# Tuning an antibody against a translation elongation factor-like protein

The target is a translation elongation factor-like protein, possibly a single domain of it.

Target sequence: MSEEIIGVVKTYFSKVGVAALEVTHGKISLGNTLKIKGHTTHFEMTVGSMQKDKQAILEAEIGDVIGIKVPERVRENDTVIKVTP

The binder is an antibody Fv, starting from: VH: DVQLQESGPSLVKPSQTLSLTCSVTGDIRGYQIWSWIRKFPGNRLEYMGYVMYSGVAGYNPSLKSRISITRDTSKNQYYLDLNSVTTEDTATYYCANEVLDYWGQGTLVTVSA VL: DIVLTQSPATLSVTPGNSVSLSCRASQSVNKLLHWYQQKSHESPRLLIKYASERVSGIPSRFRGRGRGTRFRLSINSVETEDFGMYFCQQQSFDFATFGGGTKLEIK

Computed backbone of the complex, before any changes:
Amino acid sequence: MSEEIIGVVKTYFSKVGVAALEVTHGKISLGNTLKIKGHTTHFEMTVGSMQKDKQAILEAEIGDVIGIKVPERVRENDTVIKVTP
Amino acid sequence: DVQLQESGPSLVKPSQTLSLTCSVTGDIRGYQIWSWIRKFPGNRLEYMGYVMYSGVAGYNPSLKSRISITRDTSKNQYYLDLNSVTTEDTATYYCANEVLDYWGQGTLVTVSA
Amino acid sequence: DIVLTQSPATLSVTPGNSVSLSCRASQSVNKLLHWYQQKSHESPRLLIKYASERVSGIPSRFRGRGRGTRFRLSINSVETEDFGMYFCQQQSFDFATFGGGTKLEIK
């Protein structure tokens, strides 16, 4: 099992439960396991859907700012970690 | 890994509120967003909406102000309320995870006077 | 809403023959399209995810293809257990939608 820091939370849209994430390393694909960690944040999730520019996407790369549904509140600058078995 | 079971009344009168419970067991790590789907007579499927662990929900616009999906995280239960039902709401109701690869068995709800 | 149109509505086939089921989306869904089988009195069963990825345990005679707005599910050498309803489903960010289904029945 390996963990790779792949991004950072840019903002959280509380009405819809969506985080905007910036990918800073590697890639994120649907089905990946993420950990989101920060001062008040610590949870694991499976990426069930992603969007970029209001379009659903399969994969996000370095430099992309994407939206994902997150089951719990996140905060700006929380760390996004990809977990690989 | 994950098991879902719907429960609630099988018969509801027009104008009443249809209320169903989804009970979830098993290894739910990473699966904290839950959906409701219904199947009408004639085999048409309709995605109704979802609820997150946080309590945030999203609803199919066609159901607008009639639907509420809520949860009780201490019981790992997820609830569907559909207000002001008519006979057109007669359907088999399913709960599922958000990406629809784990489904409950379904429960038939008949709306009849 | 993204409308999924499945055709044909009913497809009659003799076991052993091969079939292809169609799903067309009103706008591009990239590869975010899934196929389900539903037999009488059962819950839907996921067969193919992301247009072409067969779910573990699904027989190799099921094959999905497509991208954008046009998708097909092929079943090579249909077996008697394959008869039932088949649905496509798109995974938009906000809401899933389903096609109207294709009934696969014995000829």
């Amino acid at each position: 099992m390996s963990e790779e820091i792949i991004g950072v939370v840019k903002t959280y849209f509380s009405k819809v439960g969506v985080a905007a994430l910036e990918v800073t390393h590697g890639k994120i694909s649907l089905g990946n396991t993420l950990k989101i960690k920060g001062h008040t944040t610590h949870f694991e999730m499976t990426v069930g859907s992603m969007q970029k520019d209001k379009q659903a996407i399969l994969e996000a790369e370095i430099g992309d700012v994407i939206g994902i549904k997150v089951p719990e509140r996140v905060r700006e600058n929380d760390t996004v970690i990809k977990v690989t078995p | 890994d994950v098991q879902l079971q719907e429960s609630g009344p099988s018969l509801v009168k027009p104008s009443q509120t249809l209320s169903l419970t989804c009970s979830v067991t098993g290894d739910i790590r990473g699966y904290q967003i839950w959906s409701w789907i219904r199947k009408f007579p004639g085999n048409r499927l309709e995605y109704m909406g979802y609820v997150m662990y946080s309590g945030v929900a999203g609803y199919n616009p066609s159901l607008k102000s009639r639907i509420s999906i809520t949860r009780d995280t201490s019981k790992n239960q997820y609830y569907l309320d559909l207000n002001s039902v008519t006979t057109e709401d007669t359907a088999t109701y399913y709960c599922a995870n958000e990406v629809l690869d784990y489904w409950g068995q379904g429960t038939l709800v008949t709306v009849s006077a | 809403d993204i409308v999924l149109t499945q055709s044909p509505a009913t497809l009659s086939v003799t076991p052993g023959n091969s079939v292809s089921l169609s799903c067309r989306a009103s706008q591009s869904v990239n590869k975010l399209l899934h196929w389900y089988q539903q037999k009488s009195h059962e819950s839907p069963r996921l067969l193919i995810k992301y247009a072409s990825e067969r779910v573990s345990g699904i027989p190799s005679r099921f094959r999905g293809r497509g991208r954008g707005t046009r998708f097909r599910l092929s079943i090579n050498s249909v077996e008697t257990e394959d008869f039932g309803m088949y649905f496509c489903q798109q995974q938009s960010f906000d809401f899933a939608t389903f096609g109207g289904g294709t009934k696969l029945e014995i000829k």

The site spans strands and loops. Heavy-chain residues gather around the target's K69, P71 and G48, while the light chain reaches L30, A56 and L58 and sets a phenylalanine against the strands beside K69.

Binder residues carry H: (heavy) or L: (light), numbered sequentially along each chain; unprefixed residues are the target's. Each candidate is compared with the baseline, the best design so far. All structures and binding changes here are computed predictions, not experimental observations.

## H: V to I at position 56, V to L at position 99

What happens when two valines grow?

Prediction: The modelled interaction gets much weaker. In the baseline, H:V56 in CDR-H2 rests against V16 and G17, and H:V99 in CDR-H3 against G48. The candidate has no reliable pose, so neither mutation can be singled out.

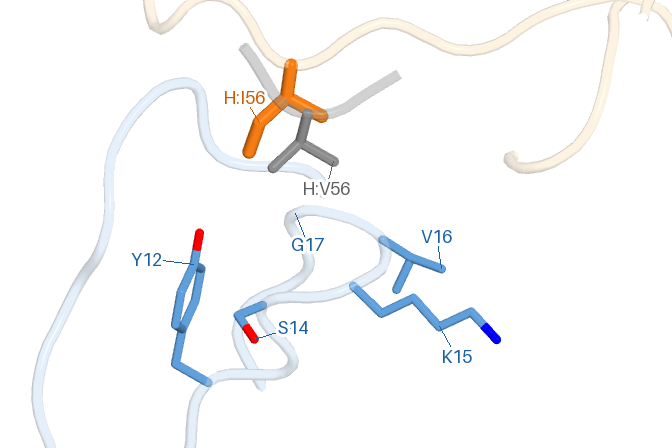
H: V to I at position 56 near V16 and G17, with the old side chain gray, the new orange and target residues blue. In every panel, a dashed line is a polar contact in that particular model; some don't hold up in repeat predictions, and the text doesn't count them.

## H: Y to S at position 50; L: F to W at position 93

How does trading one ring away and enlarging another fare?

Prediction: The modelled interaction weakens. H:Y50 lies against K69, whereas serine makes no lasting contact. In CDR-L3, tryptophan keeps the contacts of L:F93: V18, S49 to Q51 and G67 to K69. K69 also loses its salt bridge with H:E98 and its hydrogen bond with the L:D94 backbone, suggesting a disturbed setting for this lysine.

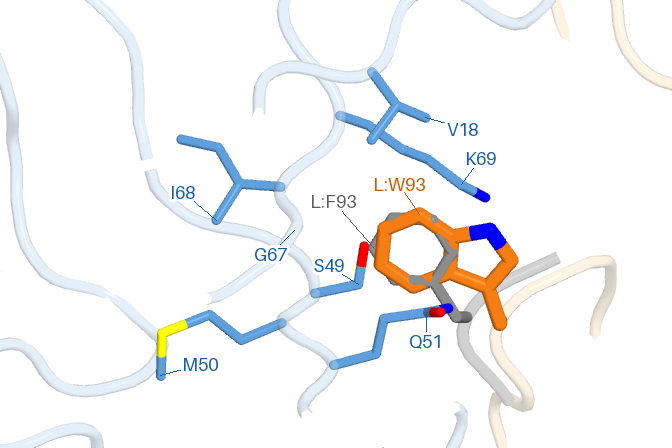
L: F to W at position 93, with V18, Q51 and K69.

## H: Y to V at position 50, M to G at position 52

What do smaller side chains do in CDR-H2?

Prediction: The modelled interaction is far weaker, with no dependable pose. H:Y50 and H:M52 both touch K69 in the baseline, and the methionine also covers G17. Shrinking both may leave the lysine's hydrocarbon stem unsupported.

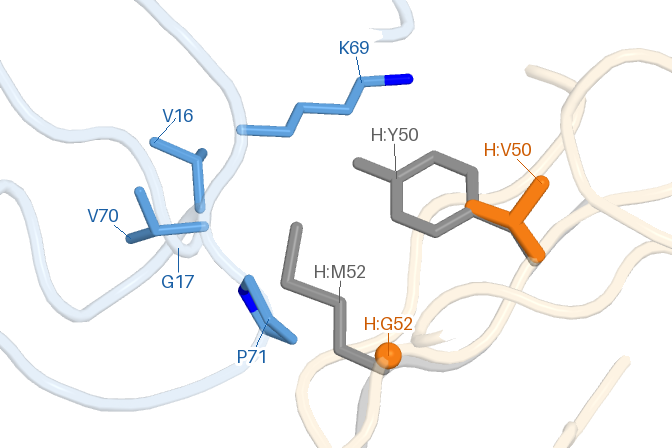
H: M to G at position 52 and Y to V at position 50, overlaid on the baseline pose near G17 and K69.

## H: Y to F at position 50

Does a single hydroxyl matter?

Prediction: The modelled interaction weakens sharply, and the pose becomes uncertain. Phenylalanine retains the ring that meets K69, so the hydroxyl appears important. That would fit the milder loss in the serine candidate, but the baseline's contacts do not reveal its role.

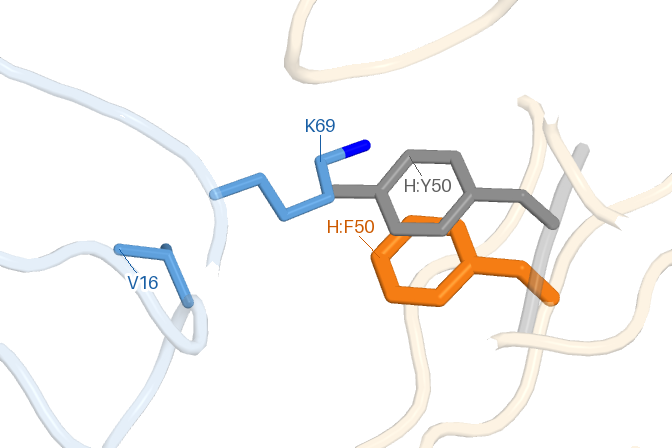
H: Y to F at position 50, with V16 and K69.

## H: M to K at position 52, V to I at position 56

What follows from a positive charge and extra bulk near G17?

Prediction: A much weaker modelled interaction, without a trustworthy pose. Lysine replacing H:M52 could repel K69, while isoleucine might crowd V16 and G17, where H:V56 sits. Either could contribute.

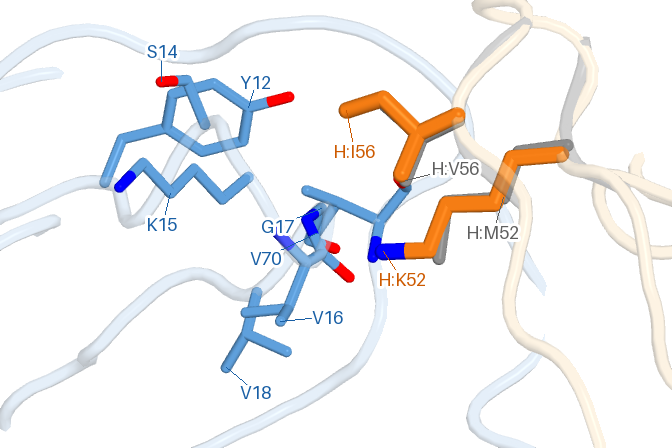
H: M to K at position 52 and V to I at position 56, overlaid on the baseline pose near V16 and G17.

## H: V to L at position 99; L: S to T at position 92

What does one extra carbon in each CDR3 do?

Prediction: The modelled interaction gets stronger. H:L99 keeps the valine's contact with G48, and L:T92 grazes A56, where serine had no stable contact. H:Y31 also settles against F43, P71 and E72. A snugger fit is plausible, though the credit cannot be divided. Leucine's acceptance here casts suspicion on H:I56 in the first candidate. Both mutations enter the baseline.

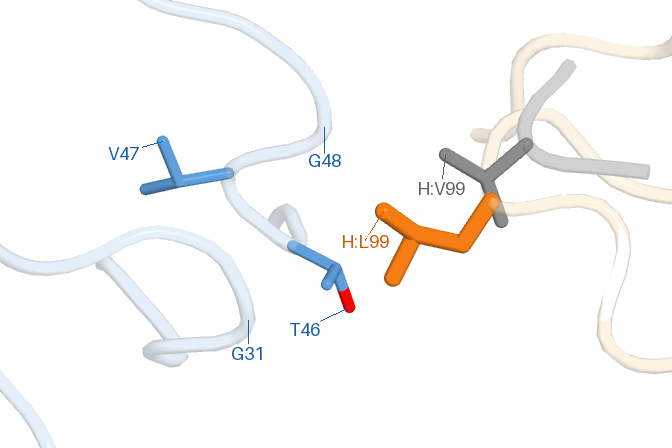
H: V to L at position 99, with T46, V47 and G48.

## H: M to L at position 52, S to G at position 54

How does CDR-H2 respond to leucine and glycine?

Prediction: The modelled interaction becomes far weaker, and no pose is convincing. In the baseline, H:M52 spans G17, K69 and P71, while H:S54 hydrogen-bonds to the P71 backbone and touches E72. Branched leucine may fit less well, and glycine may loosen the loop.

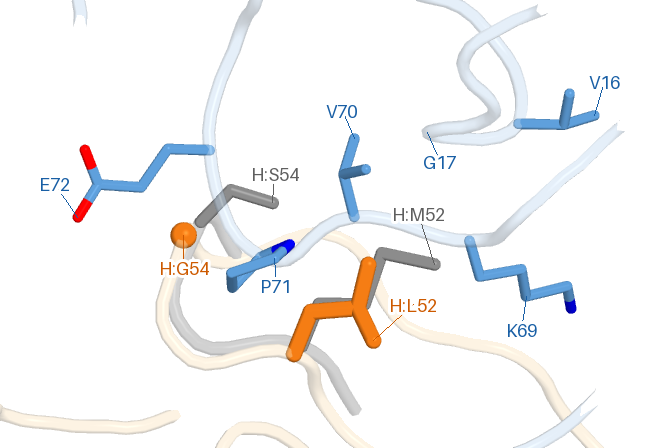
H: M to L at position 52 and S to G at position 54, with G17, K69 and P71.

## H: E to D at position 98

Is a shorter acid equivalent in CDR-H3?

Prediction: The modelled interaction gets much weaker. Aspartate keeps the salt bridge to K69 but loses glutamate's packing against G48, and H:Y31 leaves F43, P71 and E72. Charge alone seems insufficient; side-chain length probably matters too.

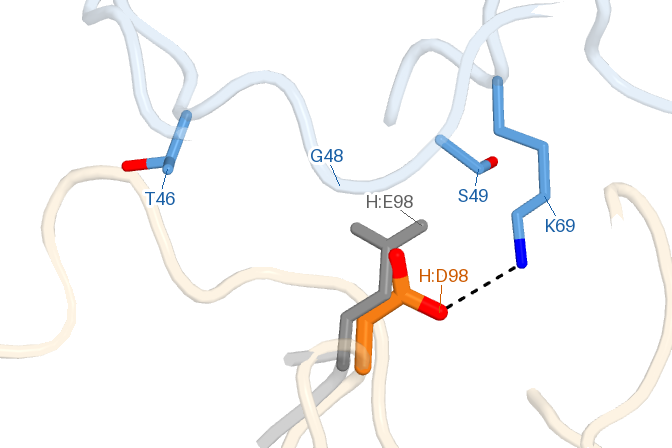
H: E to D at position 98, with G48 and K69.

## H: G to R at position 30, I to Y at position 33

What do two larger residues do in CDR-H1?

Prediction: The modelled interaction weakens greatly. Where glycine only brushes E44, H:R30 forms a salt bridge with it and a hydrogen bond to T33. However, H:Y33 meets K69 instead of isoleucine's partner P71, and H:Y31 loses its contacts. H:R29 and H:Q32 gain others, suggesting a rearranged loop.

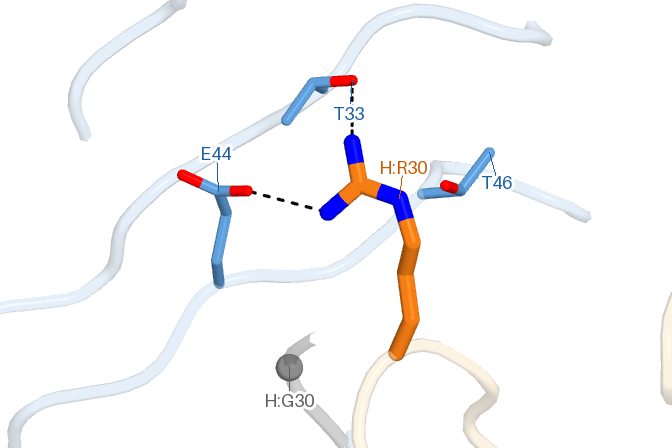
H: G to R at position 30, with T33, E44 and T46.

## H: Q to D at position 32, Y to Q at position 53

How do more polar residues fare around P71?

Prediction: The result is a far weaker modelled interaction. H:D32 sits closer against P71 than glutamine does, but H:Q53 touches E72 instead of the proline, and H:Y31 loses its contacts. Reduced nonpolar cover on P71, or an acid near E72, may be responsible.

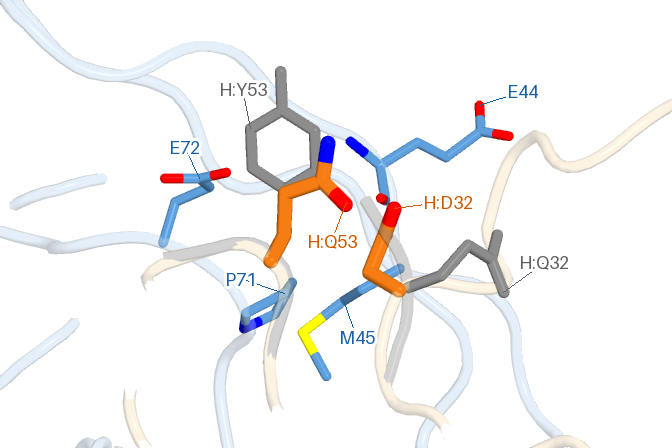
H: Y to Q at position 53 and Q to D at position 32, with P71 and E72.

## H: G to R at position 30; L: E to I at position 53

What does this arginine do alongside a CDR-L2 mutation?

Prediction: The modelled interaction strengthens. H:R30 again replaces glycine's glancing contact with a salt bridge to E44 and a hydrogen bond to T33, though H:S54 loses one hydrogen bond to P71. Neither L:E53 nor L:I53 holds a target contact. Arginine is the likelier contributor, although never tested alone, which points to H:Y33 as the earlier liability. Both mutations join the baseline.

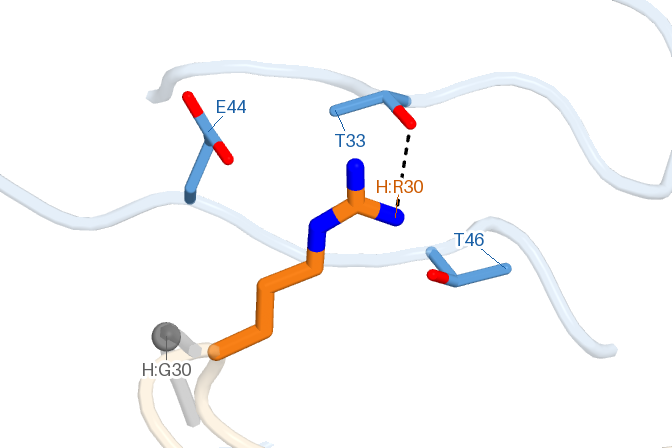
H: G to R at position 30, beside T33 and E44.

## H: Y to N at position 31

What happens when a small amide replaces this CDR-H1 ring?

Prediction: The modelled interaction gets stronger. H:Y31 rests on P71, while asparagine has no persistent target contact. Its neighbour H:R30, however, now lies against T33, E44 and M45, so removing the ring may let the arginine settle. This candidate becomes the baseline.

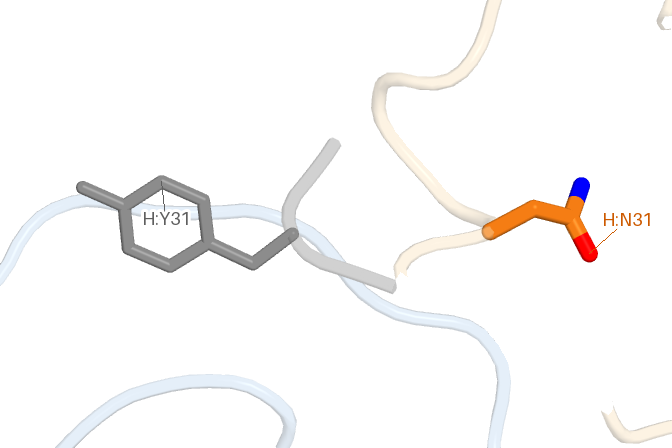
H: Y to N at position 31, with the earlier binder overlaid on the candidate's pose and no target residue close enough to draw.

## H: E to N at position 98; L: F to M at position 93

What do an amide and a flexible side chain do near K69?

Prediction: The modelled interaction is much weaker. H:N98 hydrogen-bonds to K69, whereas glutamate now lies against G48. L:M93 retains only Q51, G67 and K69 from phenylalanine's broad patch, suggesting it fills that space poorly. Despite gains elsewhere, hydrogen bonds from H:R30 to T46 and L:Q91 to G48 disappear.

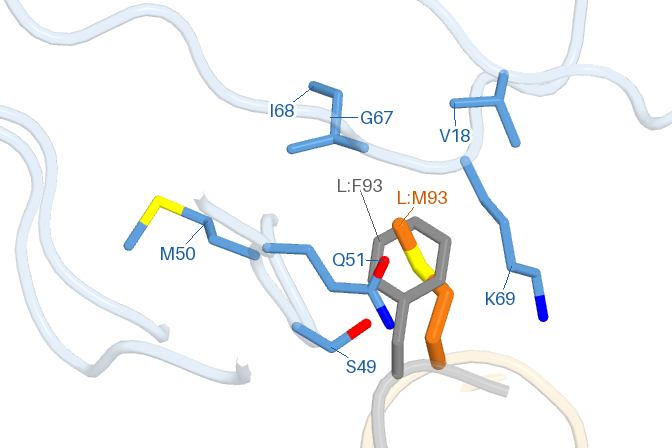
L: F to M at position 93, with V18, Q51, G67 and K69.

## H: M to L at position 52, L to Y at position 99

How does this leucine fare alongside a CDR-H3 tyrosine?

Prediction: The modelled interaction weakens substantially. H:L52 keeps G17 but loses methionine's reach to K69 and P71. H:Y99 preserves leucine's packing on T46 and G48 and adds a hydrogen bond to the T46 backbone. Meanwhile, H:S54 and L:D94 lose hydrogen bonds to P71 and K69. Both H:L52 candidates fare badly, making leucine the likelier cause.

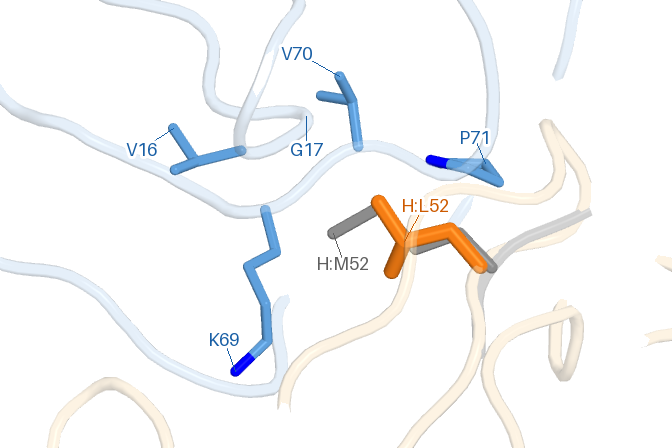
H: M to L at position 52, with G17, K69 and P71.

## L: Y to S at position 50, F to D at position 93

What if two light-chain rings become small and polar?

Prediction: The modelled interaction gets far weaker, leaving no credible pose. In the baseline, L:Y50 in CDR-L2 covers L30 and L58, and L:F93 occupies the patch around V18. Serine offers little nonpolar surface, and burying aspartate is probably costly, even near K69.

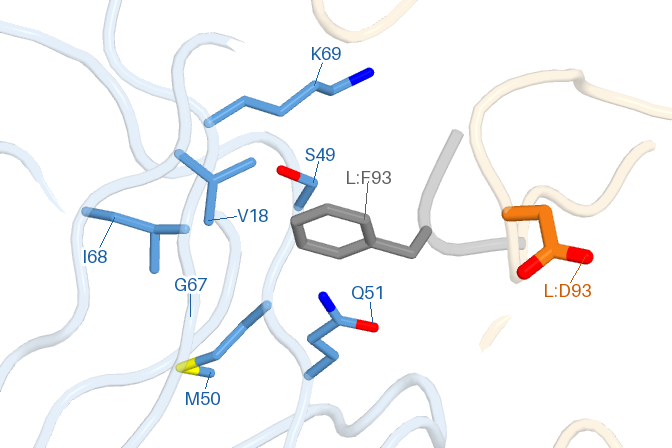
L: F to D at position 93, overlaid on the baseline pose near V18 and K69.

## H: Y to L at position 53, L to T at position 99

What do smaller residues do beside P71 and G48?

Prediction: The modelled interaction stays about the same. H:L53 keeps tyrosine's contacts with P71 and E72, suggesting a ring is optional. H:T99 only skims G48, whereas leucine covers both T46 and G48. The effects could offset each other, and the baseline stands.

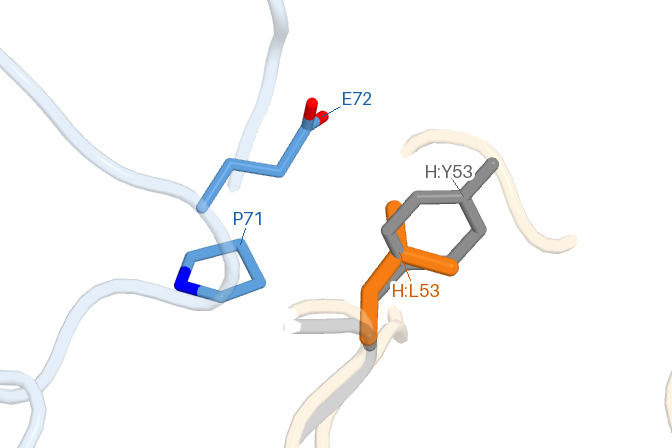
H: Y to L at position 53, with P71 and E72.

## What this target wants

The best design carries H:R30, H:N31, H:L99, L:I53 and L:T92. Its modelled interaction is much stronger than the starting design's, with a confidently predicted interface.

Final sequences: VH: DVQLQESGPSLVKPSQTLSLTCSVTGDIRRNQIWSWIRKFPGNRLEYMGYVMYSGVAGYNPSLKSRISITRDTSKNQYYLDLNSVTTEDTATYYCANELLDYWGQGTLVTVSA VL: DIVLTQSPATLSVTPGNSVSLSCRASQSVNKLLHWYQQKSHESPRLLIKYASIRVSGIPSRFRGRGRGTRFRLSINSVETEDFGMYFCQQQTFDFATFGGGTKLEIK

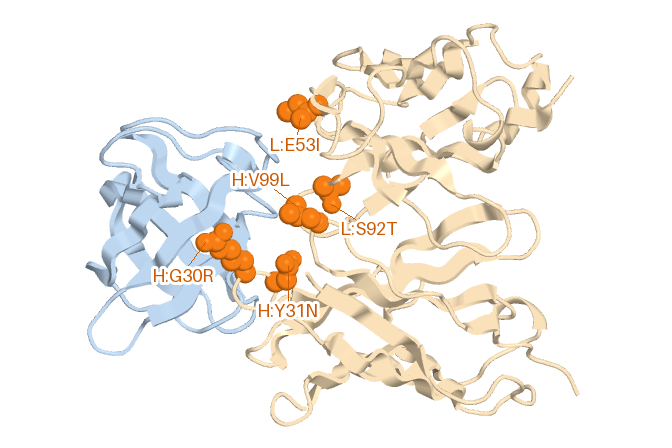
The final complex, with the target pale blue, the binder pale orange and side chains that differ from the start as orange spheres.

The predictions favor surrounding K69 with H:Y50, flexible H:M52, H:I33 and the broad ring of L:F93, with light-chain backbone hydrogen bonds from L:F93 and L:D94. Near G48, they favor full-length H:E98 and medium-sized, nonpolar H:L99.

At the edges, they favor H:R30 against E44, a small neighbour such as H:N31, and H:S54 bonding to the P71 backbone. Tyrosine or leucine at H:53 can cover P71, while L:Y50 and L:L32 cover the patch around L58.

They disfavor removing the H:Y50 hydroxyl or shortening H:E98. On less direct evidence from paired mutations, they also disfavor replacing H:M52 or L:F93 and enlarging H:I33 or H:V56.